The target is bacterioferritin.

Target sequence: MKGDAKVIEFLNAALRSELTAISQYWVHFRLQEDWGLAKMAKKSREESIEEMGHADKIIARILFLEGHPNLQKLDPLRIGEGPRETLECDLAGEHDALKLYREARDYCAEVGDIVSKNIFESLITDEEGHVDFLETQISLYDRLGPQGFALLNAAPMDAAE

Starting binder sequence: SRRRRRLRRLRELAQEFVEENADEFEAALKNPGNRYAAIADFAGQQADVLLKALEDDDDDDDD

Predicted starting complex, target first:
Amino acid sequence: MKGDAKVIEFLNAALRSELTAISQYWVHFRLQEDWGLAKMAKKSREESIEEMGHADKIIARILFLEGHPNLQKLDPLRIGEGPRETLECDLAGEHDALKLYREARDYCAEVGDIVSKNIFESLITDEEGHVDFLETQISLYDRLGPQGFALLNAAPMDAAE
Amino acid sequence: SRRRRRLRRLRELAQEFVEENADEFEAALKNPGNRYAAIADFAGQQADVLLKALEDDDDDDDD
Repeated sequence: MKGDAKVIEFLNAALRSELTAISQYWVHFRLQEDWGLAKMAKKSREESIEEMGHADKIIARILFLEGHPNLQKLDPLRIGEGPRETLECDLAGEHDALKLYREARDYCAEVGDIVSKNIFESLITDEEGHVDFLETQISLYDRLGPQGFALLNAAPMDAAE
Repeated sequence: SRRRRRLRRLRELAQEFVEENADEFEAALKNPGNRYAAIADFAGQQADVLLKALEDDDDDDDD
């Protein structure tokens, strides 16, 4: 089925965003694990895996619309150098993704591509959950301070499960 | 500025990895049975490159 050209452009922009997020969350997972923040690290790993599922959905839709997935470029990475900064970097990426996905969703609705619109709405739902989680963690960090936040997340034995 | 230079280096390495591996990755994505695994492998390998670059930066090597 041939898709709208701009819908395919939006799907490819979303793919680029998701591949960037996958990499960013995975790097943050490994850094947080190295810092001994096992609970925090587990969550970042799970987020990276969720974004892999998003990328899979987007690629499948591009191919169904007879488009070509463009995998040659990433968006700029945001890598934090401490626990709070990794949350800030991830939150900034989520806001960028939400802005793009809302614009893409509105265009899909305008041209009558309902299936692509529903995909972007599903992505928006997931990313709003990520924003809420990240904002909550930043708030907890600021209320507990670095030592309290580290105690909350330092559970190496839990990471084995 | 050191922080900004470090981020620029990571972004350059990430982009270089994508360019060097894109053809193999795109070929793997055409197989729907392997698509998710191909995404996970690509991301894991890219992360390993970036983490190695962070480790090398800690060695105080100039250039």

All structures and effects on binding described here came from computation, not from experiment.

## Design 1: R35V

Set against the starting design, R35V came off worse in predicted binding. R35, on the binder's second helix, had lain against the target's D56 and I59 and formed a salt bridge with D56. The variant could not be placed with confidence, but a short, uncharged valine cannot make that bridge, which probably explains the loss. The starting sequence remained the working design.

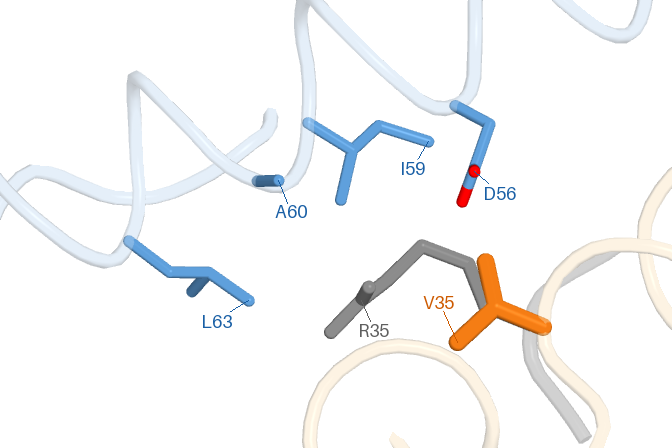
R35V beside the target's D56, I59, A60 and L63, with the old side chain in gray, the new one in orange and target residues in blue. Throughout, dashed lines are the polar contacts of just the one model drawn; the text follows the consensus of the predictions, so the two can differ.

## Design 2: L51G

Following L51G, the complex showed greatly impaired predicted binding, and no reliable pose emerged. L51, further along the second helix, had rested on the target's R30 and L31. Glycine offers no side chain to that surface and tends to destabilize helices, so either effect may have contributed. Leucine stayed.

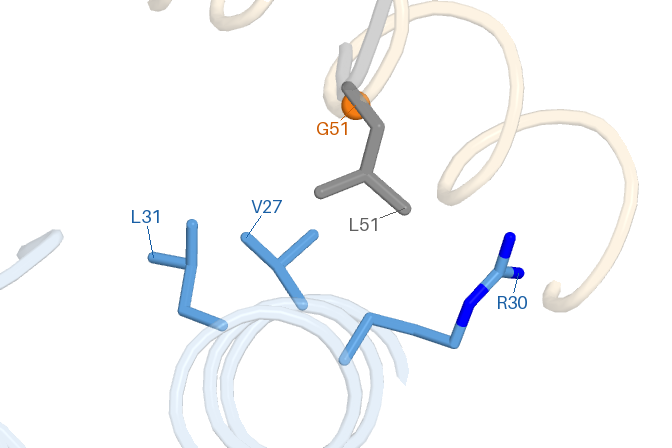
L51G, laid onto the earlier design's pose, with the target's V27, R30 and L31.

## Design 3: Y36S

On this target, Y36S was a probable wash for predicted binding. The second-helix tyrosine had hydrogen-bonded to the backbone of the target's I49 and covered M52 and G53, whereas serine only grazed D56. The binder's R11 also lost its packing against the target's L77. The tyrosine's contacts were apparently dispensable, but with nothing gained the change was not kept.

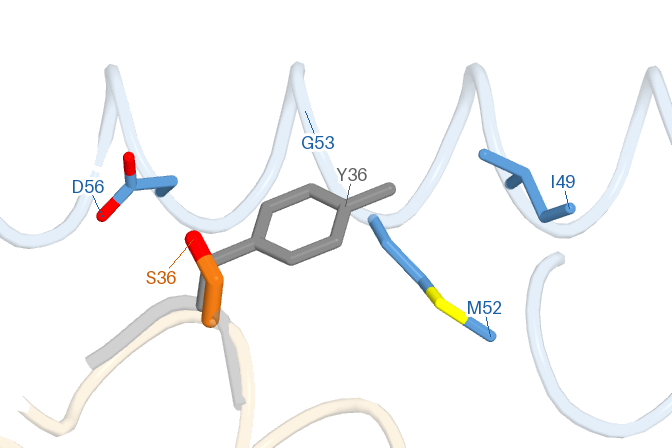
Y36S with the target's I49, M52, G53 and D56.

## Design 4: E19Y

For E19Y, the predicted binding verdict was unfavorable. E19, on the first helix, had only brushed the target's Q72, and the tyrosine variant's placement was uncertain. So marginal a contact does not explain the loss. The working design retained glutamate.

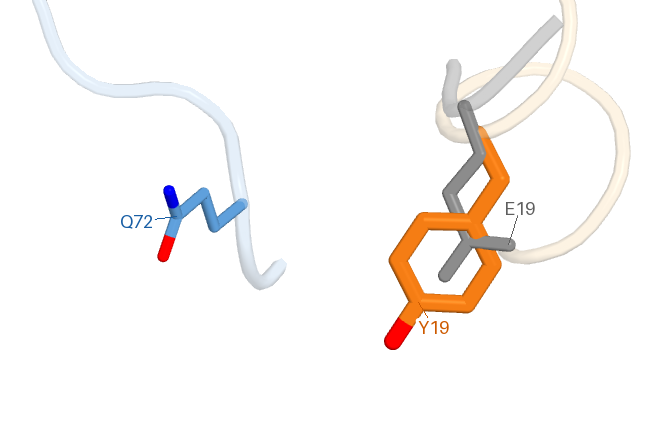
E19Y near the target's Q72.

## Design 5: F25D

F25D was expected to weaken binding and was dropped. The first-helix phenylalanine had sat against the target's L19 and L71. There was no trustworthy pose for the variant, but a small, charged aspartate would presumably be a poor partner for leucines, which offer it nothing in exchange for shedding water.

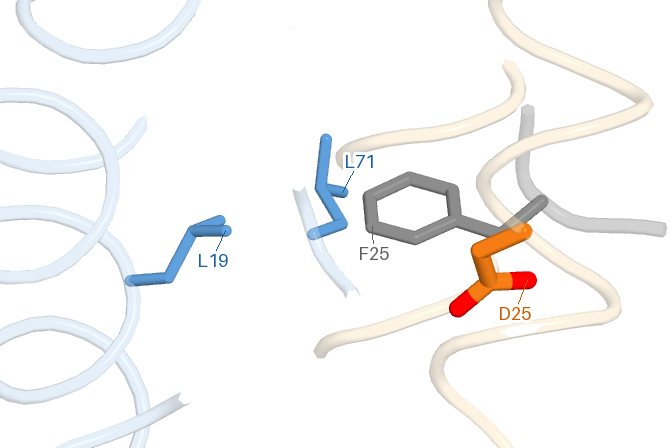
F25D with the target's L19 and L71.

## Design 6: Y36A and L51D

Between the Y36A and L51D pair and the working design, the predicted advantage lay with the working design. The changes removed the tyrosine that met the target's I49, M52 and G53 and the leucine that met R30 and L31, leaving no dependable pose. The earlier tolerance of serine at 36 casts some suspicion on L51D, but neither change was isolated, and neither was kept.

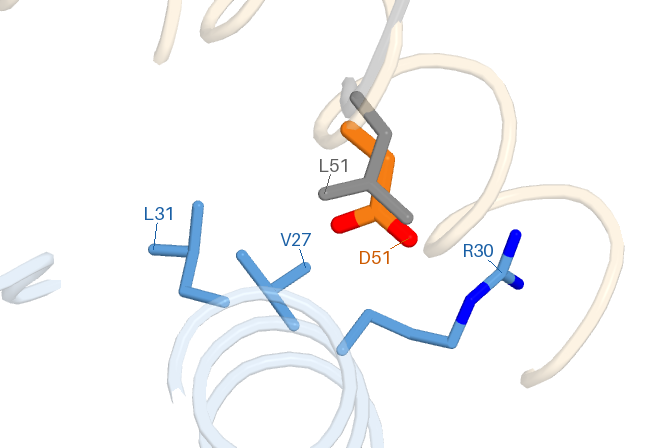
L51D, laid onto the earlier design's pose, with the target's V27, R30 and L31.

## Design 7: A40F

With A40F, the complex showed improved predicted binding. Alanine at this second-helix position had reached only the target's M52, while phenylalanine touched both M52 and W26. An aromatic ring suits methionine and tryptophan, and the gain plausibly came from covering more of their nonpolar surface. This became the working design.

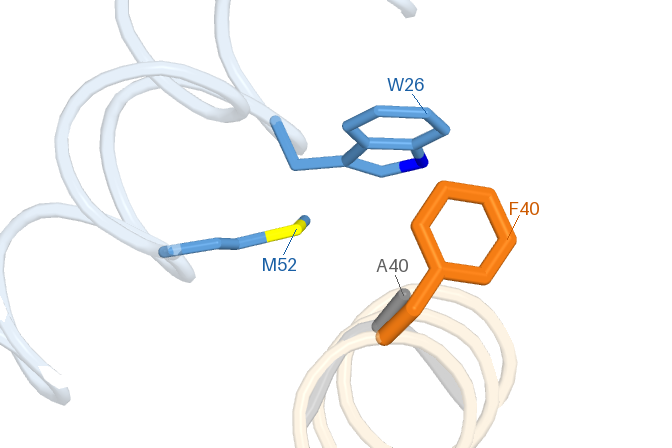
A40F with the target's W26 and M52.

## Design 8: R11N

R11N was a probable improvement in modelled binding and was carried forward with F40. From the first helix, asparagine did just what arginine had done, lying against the target's P76 and L77 and hydrogen-bonding to the L77 backbone. The contacts therefore do not account for the gain, though a shorter side chain might give up less freedom in making the same bond.

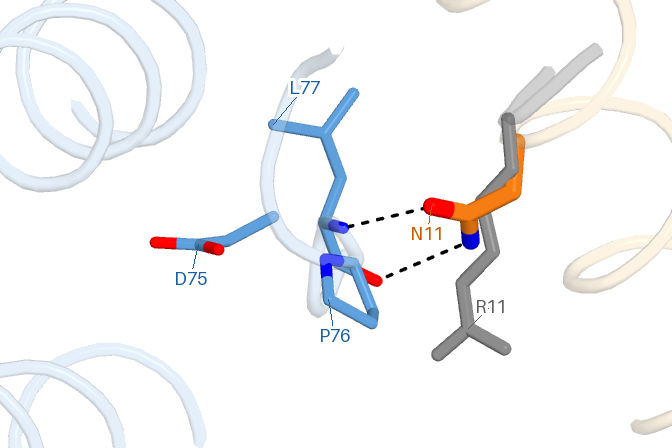
R11N beside the target's D75, P76 and L77.

## Design 9: A47F

The predicted verdict on A47F was strongly unfavorable. On the second helix, alanine had touched the target's W26, and phenylalanine extended this to I22 and M52. The binder's A22 also gained the target's L71, and its E26 gained H68.

However, the binder's F40 came off the target's W26, its D48 lost a salt bridge to R30, and its L51 left L31. The ring seems to have fitted at its neighbors' expense, and the working design kept alanine.

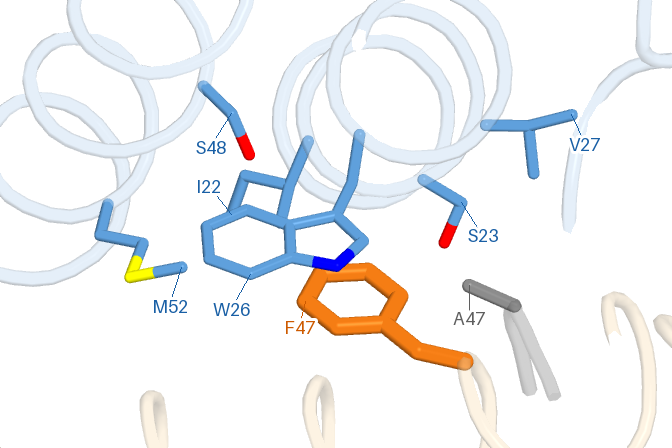
A47F among the target's I22, S23, W26, V27, S48 and M52.

## Design 10: A47F and L51D

Together, A47F and L51D were expected to strengthen binding. F47 again met the target's I22, W26 and M52. Where leucine had leaned on the target's R30 and L31, D51 hydrogen-bonded to W26 and both packed and formed a salt bridge with R30. Other contacts shifted: the binder's A43 gained the target's M52, for example, while its R6 lost the bridge to E81.

Since A47F alone had fared so badly, aspartate made the difference in this background, perhaps by securing W26 and R30 in an arrangement that accommodated the ring. L51D was never tested alone, and it had not helped alongside Y36A. Both changes joined the working design.

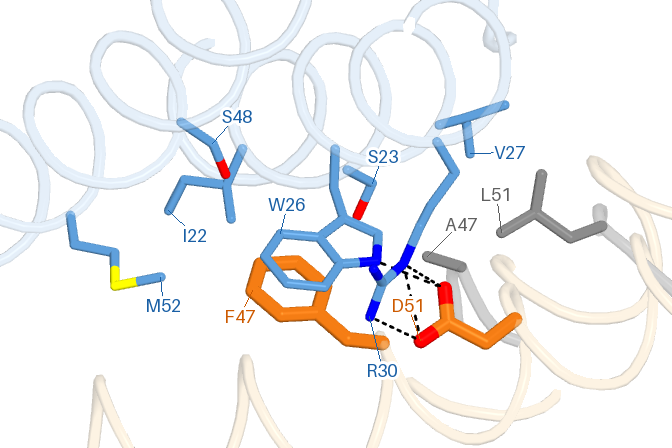
A47F and L51D with the target's I22, S23, W26, V27, R30, S48 and M52.

## Design 11: F47I

F47I fell far behind the working design in predicted binding. Isoleucine kept the target's W26 but reached neither I22 nor M52, and the binder's I39 also lost M52, among other shifts. With D51 present, the site apparently needed the ring's reach as well as its hydrophobicity. F47 stayed.

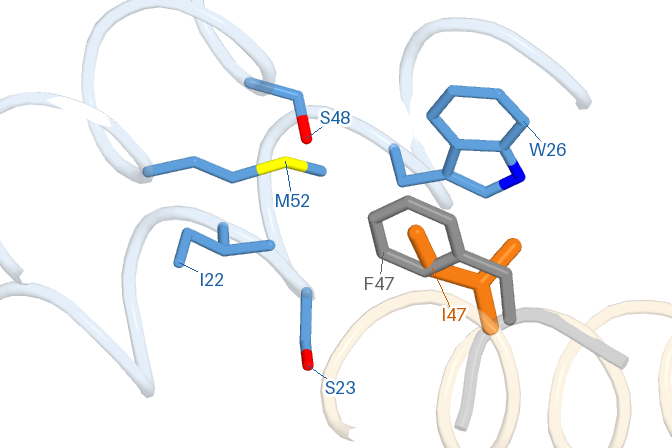
F47I with the target's I22, S23, W26, S48 and M52.

## Design 12: L29I and Q46T

After L29I and Q46T, modelled binding was severely impaired. On the first helix, I29 preserved leucine's contact with the target's I59 and added P69. On the second, T46 scarcely reached the target's S23, to which glutamine had hydrogen-bonded. That missing bond is a plausible cause, but both new residues are β-branched and less comfortable in helices, and their effects cannot be separated. Both were discarded.

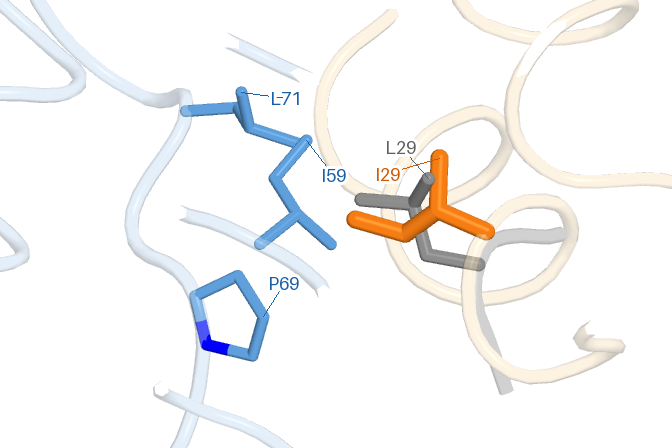
L29I with the target's I59, P69 and L71.

## Design 13: R6I

R6I was a probable impairment to computed binding. Near the start of the first helix, R6 had by now only skimmed the target's L31, G80 and E81, and isoleucine made no lasting contact. Arginine may still have offered a loose attraction to the acidic E81, although the contacts give little to go on. R6 was retained.

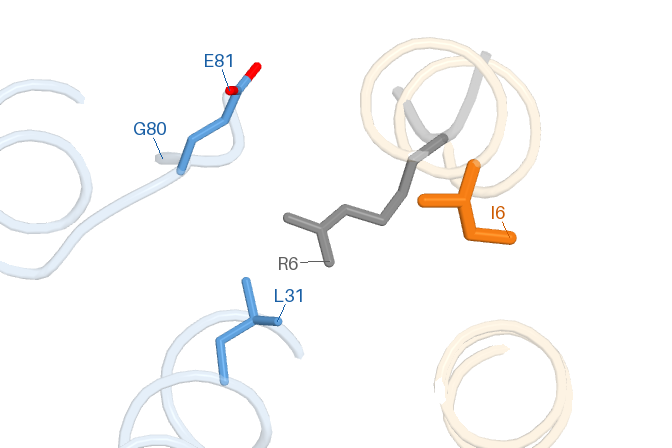
R6I near the target's L31, G80 and E81.

## Design 14: R6Q and D51S

For R6Q with D51S, the predicted verdict was heavily unfavorable, and neither was adopted. Q6 lost arginine's faint contacts with the target. S51 hydrogen-bonded to the target's R30 but lacked aspartate's salt bridge, its packing and its bond to W26. The binder's L54 also came away from the target's R30. The missing negative charge at 51 probably mattered, but replacing R6 had already proved costly, so it may share the blame.

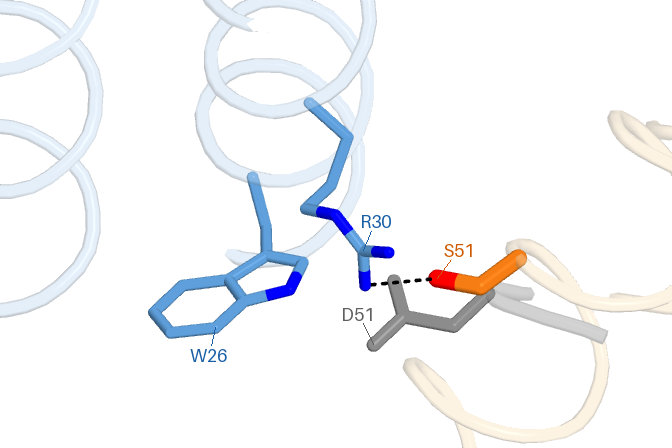
D51S with the target's W26 and R30.

## Design 15: A43F

A43F was expected to leave binding about as it was. The second-helix alanine had touched the target's M52, whereas phenylalanine lay against L19 and I22 instead. Trading one nonpolar contact surface for another apparently brought no net benefit, and the working design kept A43.

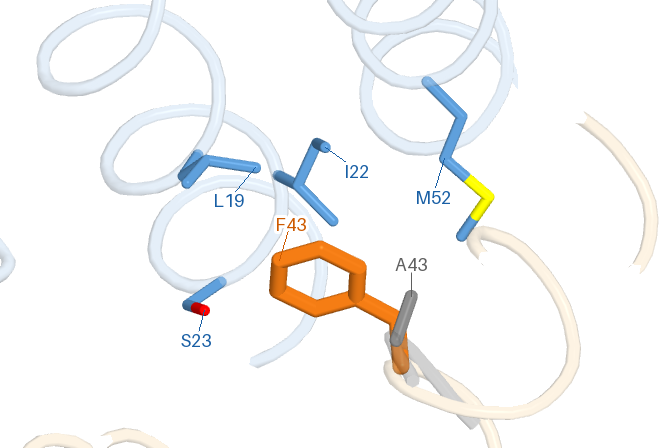
A43F with the target's L19, I22, S23 and M52.

## Design 16: L50V

Against L50V, the working design held a large predicted advantage and was left unchanged. L50, on the second helix, had fitted against the target's S23 and V27. The variant's binding position was unresolved, but valine is shorter and a poorer helix former, so it may have left a gap or disturbed the helix.

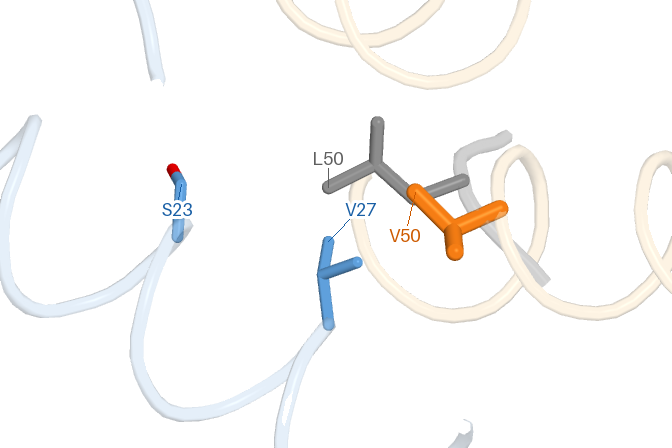
L50V with the target's S23 and V27.

## Design 17: Q46N

Following Q46N, predicted binding dropped sharply. Asparagine still hydrogen-bonded to the target's S23, as glutamine had, so the contacts do not explain the drop. Both replacements tried at 46 were shorter than glutamine, which suggests that reach or helix preference mattered beyond simply making the bond. Q46 stayed.

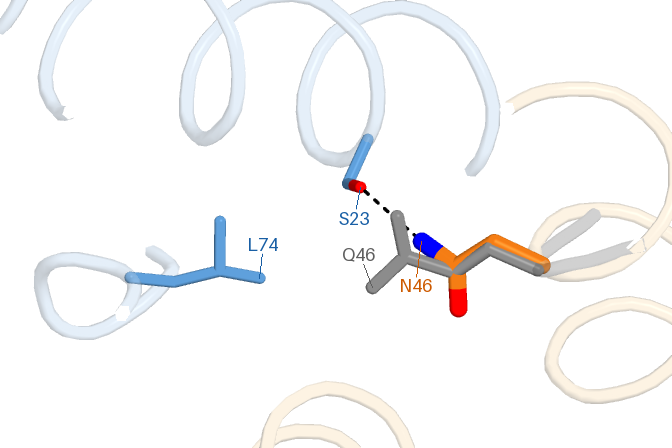
Q46N with the target's S23 and L74.

## Design 18: E26F

E26F was a probable improvement in predicted binding and was kept. The first-helix glutamate had rested on the target's L71, while phenylalanine spread across H68, P69 and L71. A ring likely suits this loop's histidine, proline and leucine better than a carboxylate does. Elsewhere, the binder's R6 regained its bridge to the target's E81, and its Q15 lost contact with K73.

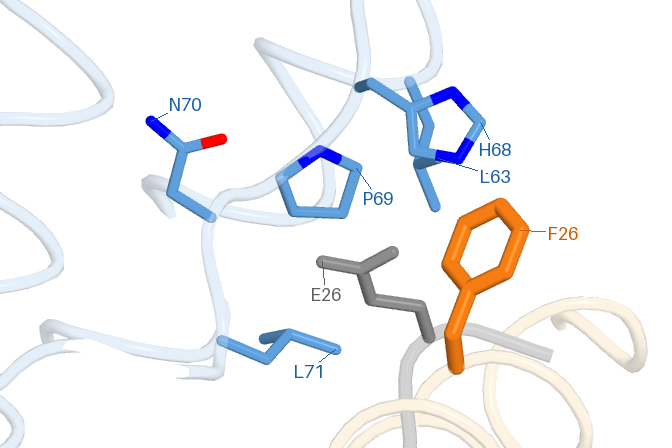
E26F with the target's L63, H68, P69, N70 and L71.

## What the target wants

The best design carried R11N, E26F, A40F, A47F and L51D. It had a confidently modelled interface and far better predicted binding than the start.

Final binder sequence: SRRRRRLRRLNELAQEFVEENADEFFAALKNPGNRYAAIFDFAGQQFDVLDKALEDDDDDDDD

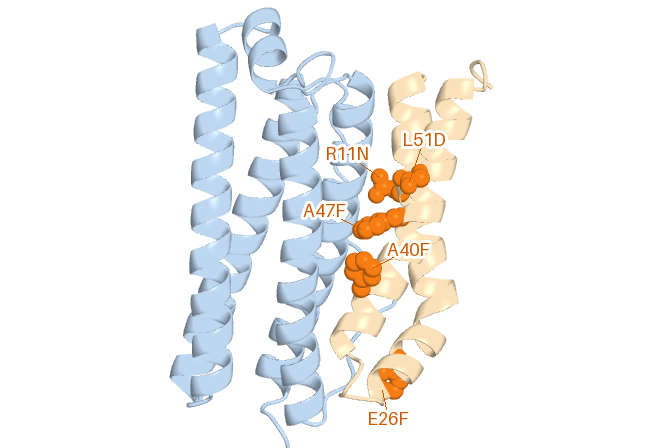
The final complex, with the target in pale blue, the binder in pale orange and the side chains that differ from the start as orange spheres.

On the binder's second helix, the predictions favor F47 against the target's I22, W26 and M52, provided D51 is there to engage W26 and R30. They also favor glutamine at 46 for the target's S23, leucine at 50 for S23 and V27, and arginine at 35 for D56. F40 helped when introduced, although it was not among the final contacts. Positions 36 and 43 tolerated a change of size.

On the first helix, they favor aromatic residues at 25 and 26 against the target's loop around L71, asparagine at 11 for the L77 backbone, and arginine at 6 near E81.

They argue against shortening the binder's residues 35, 46 or 50, and against tyrosine at 19, aspartate at 25, glycine at 51, isoleucine at 47, or F47 alongside L51. Extra contacts at one position were no guarantee of better predicted binding when its neighbors lost theirs.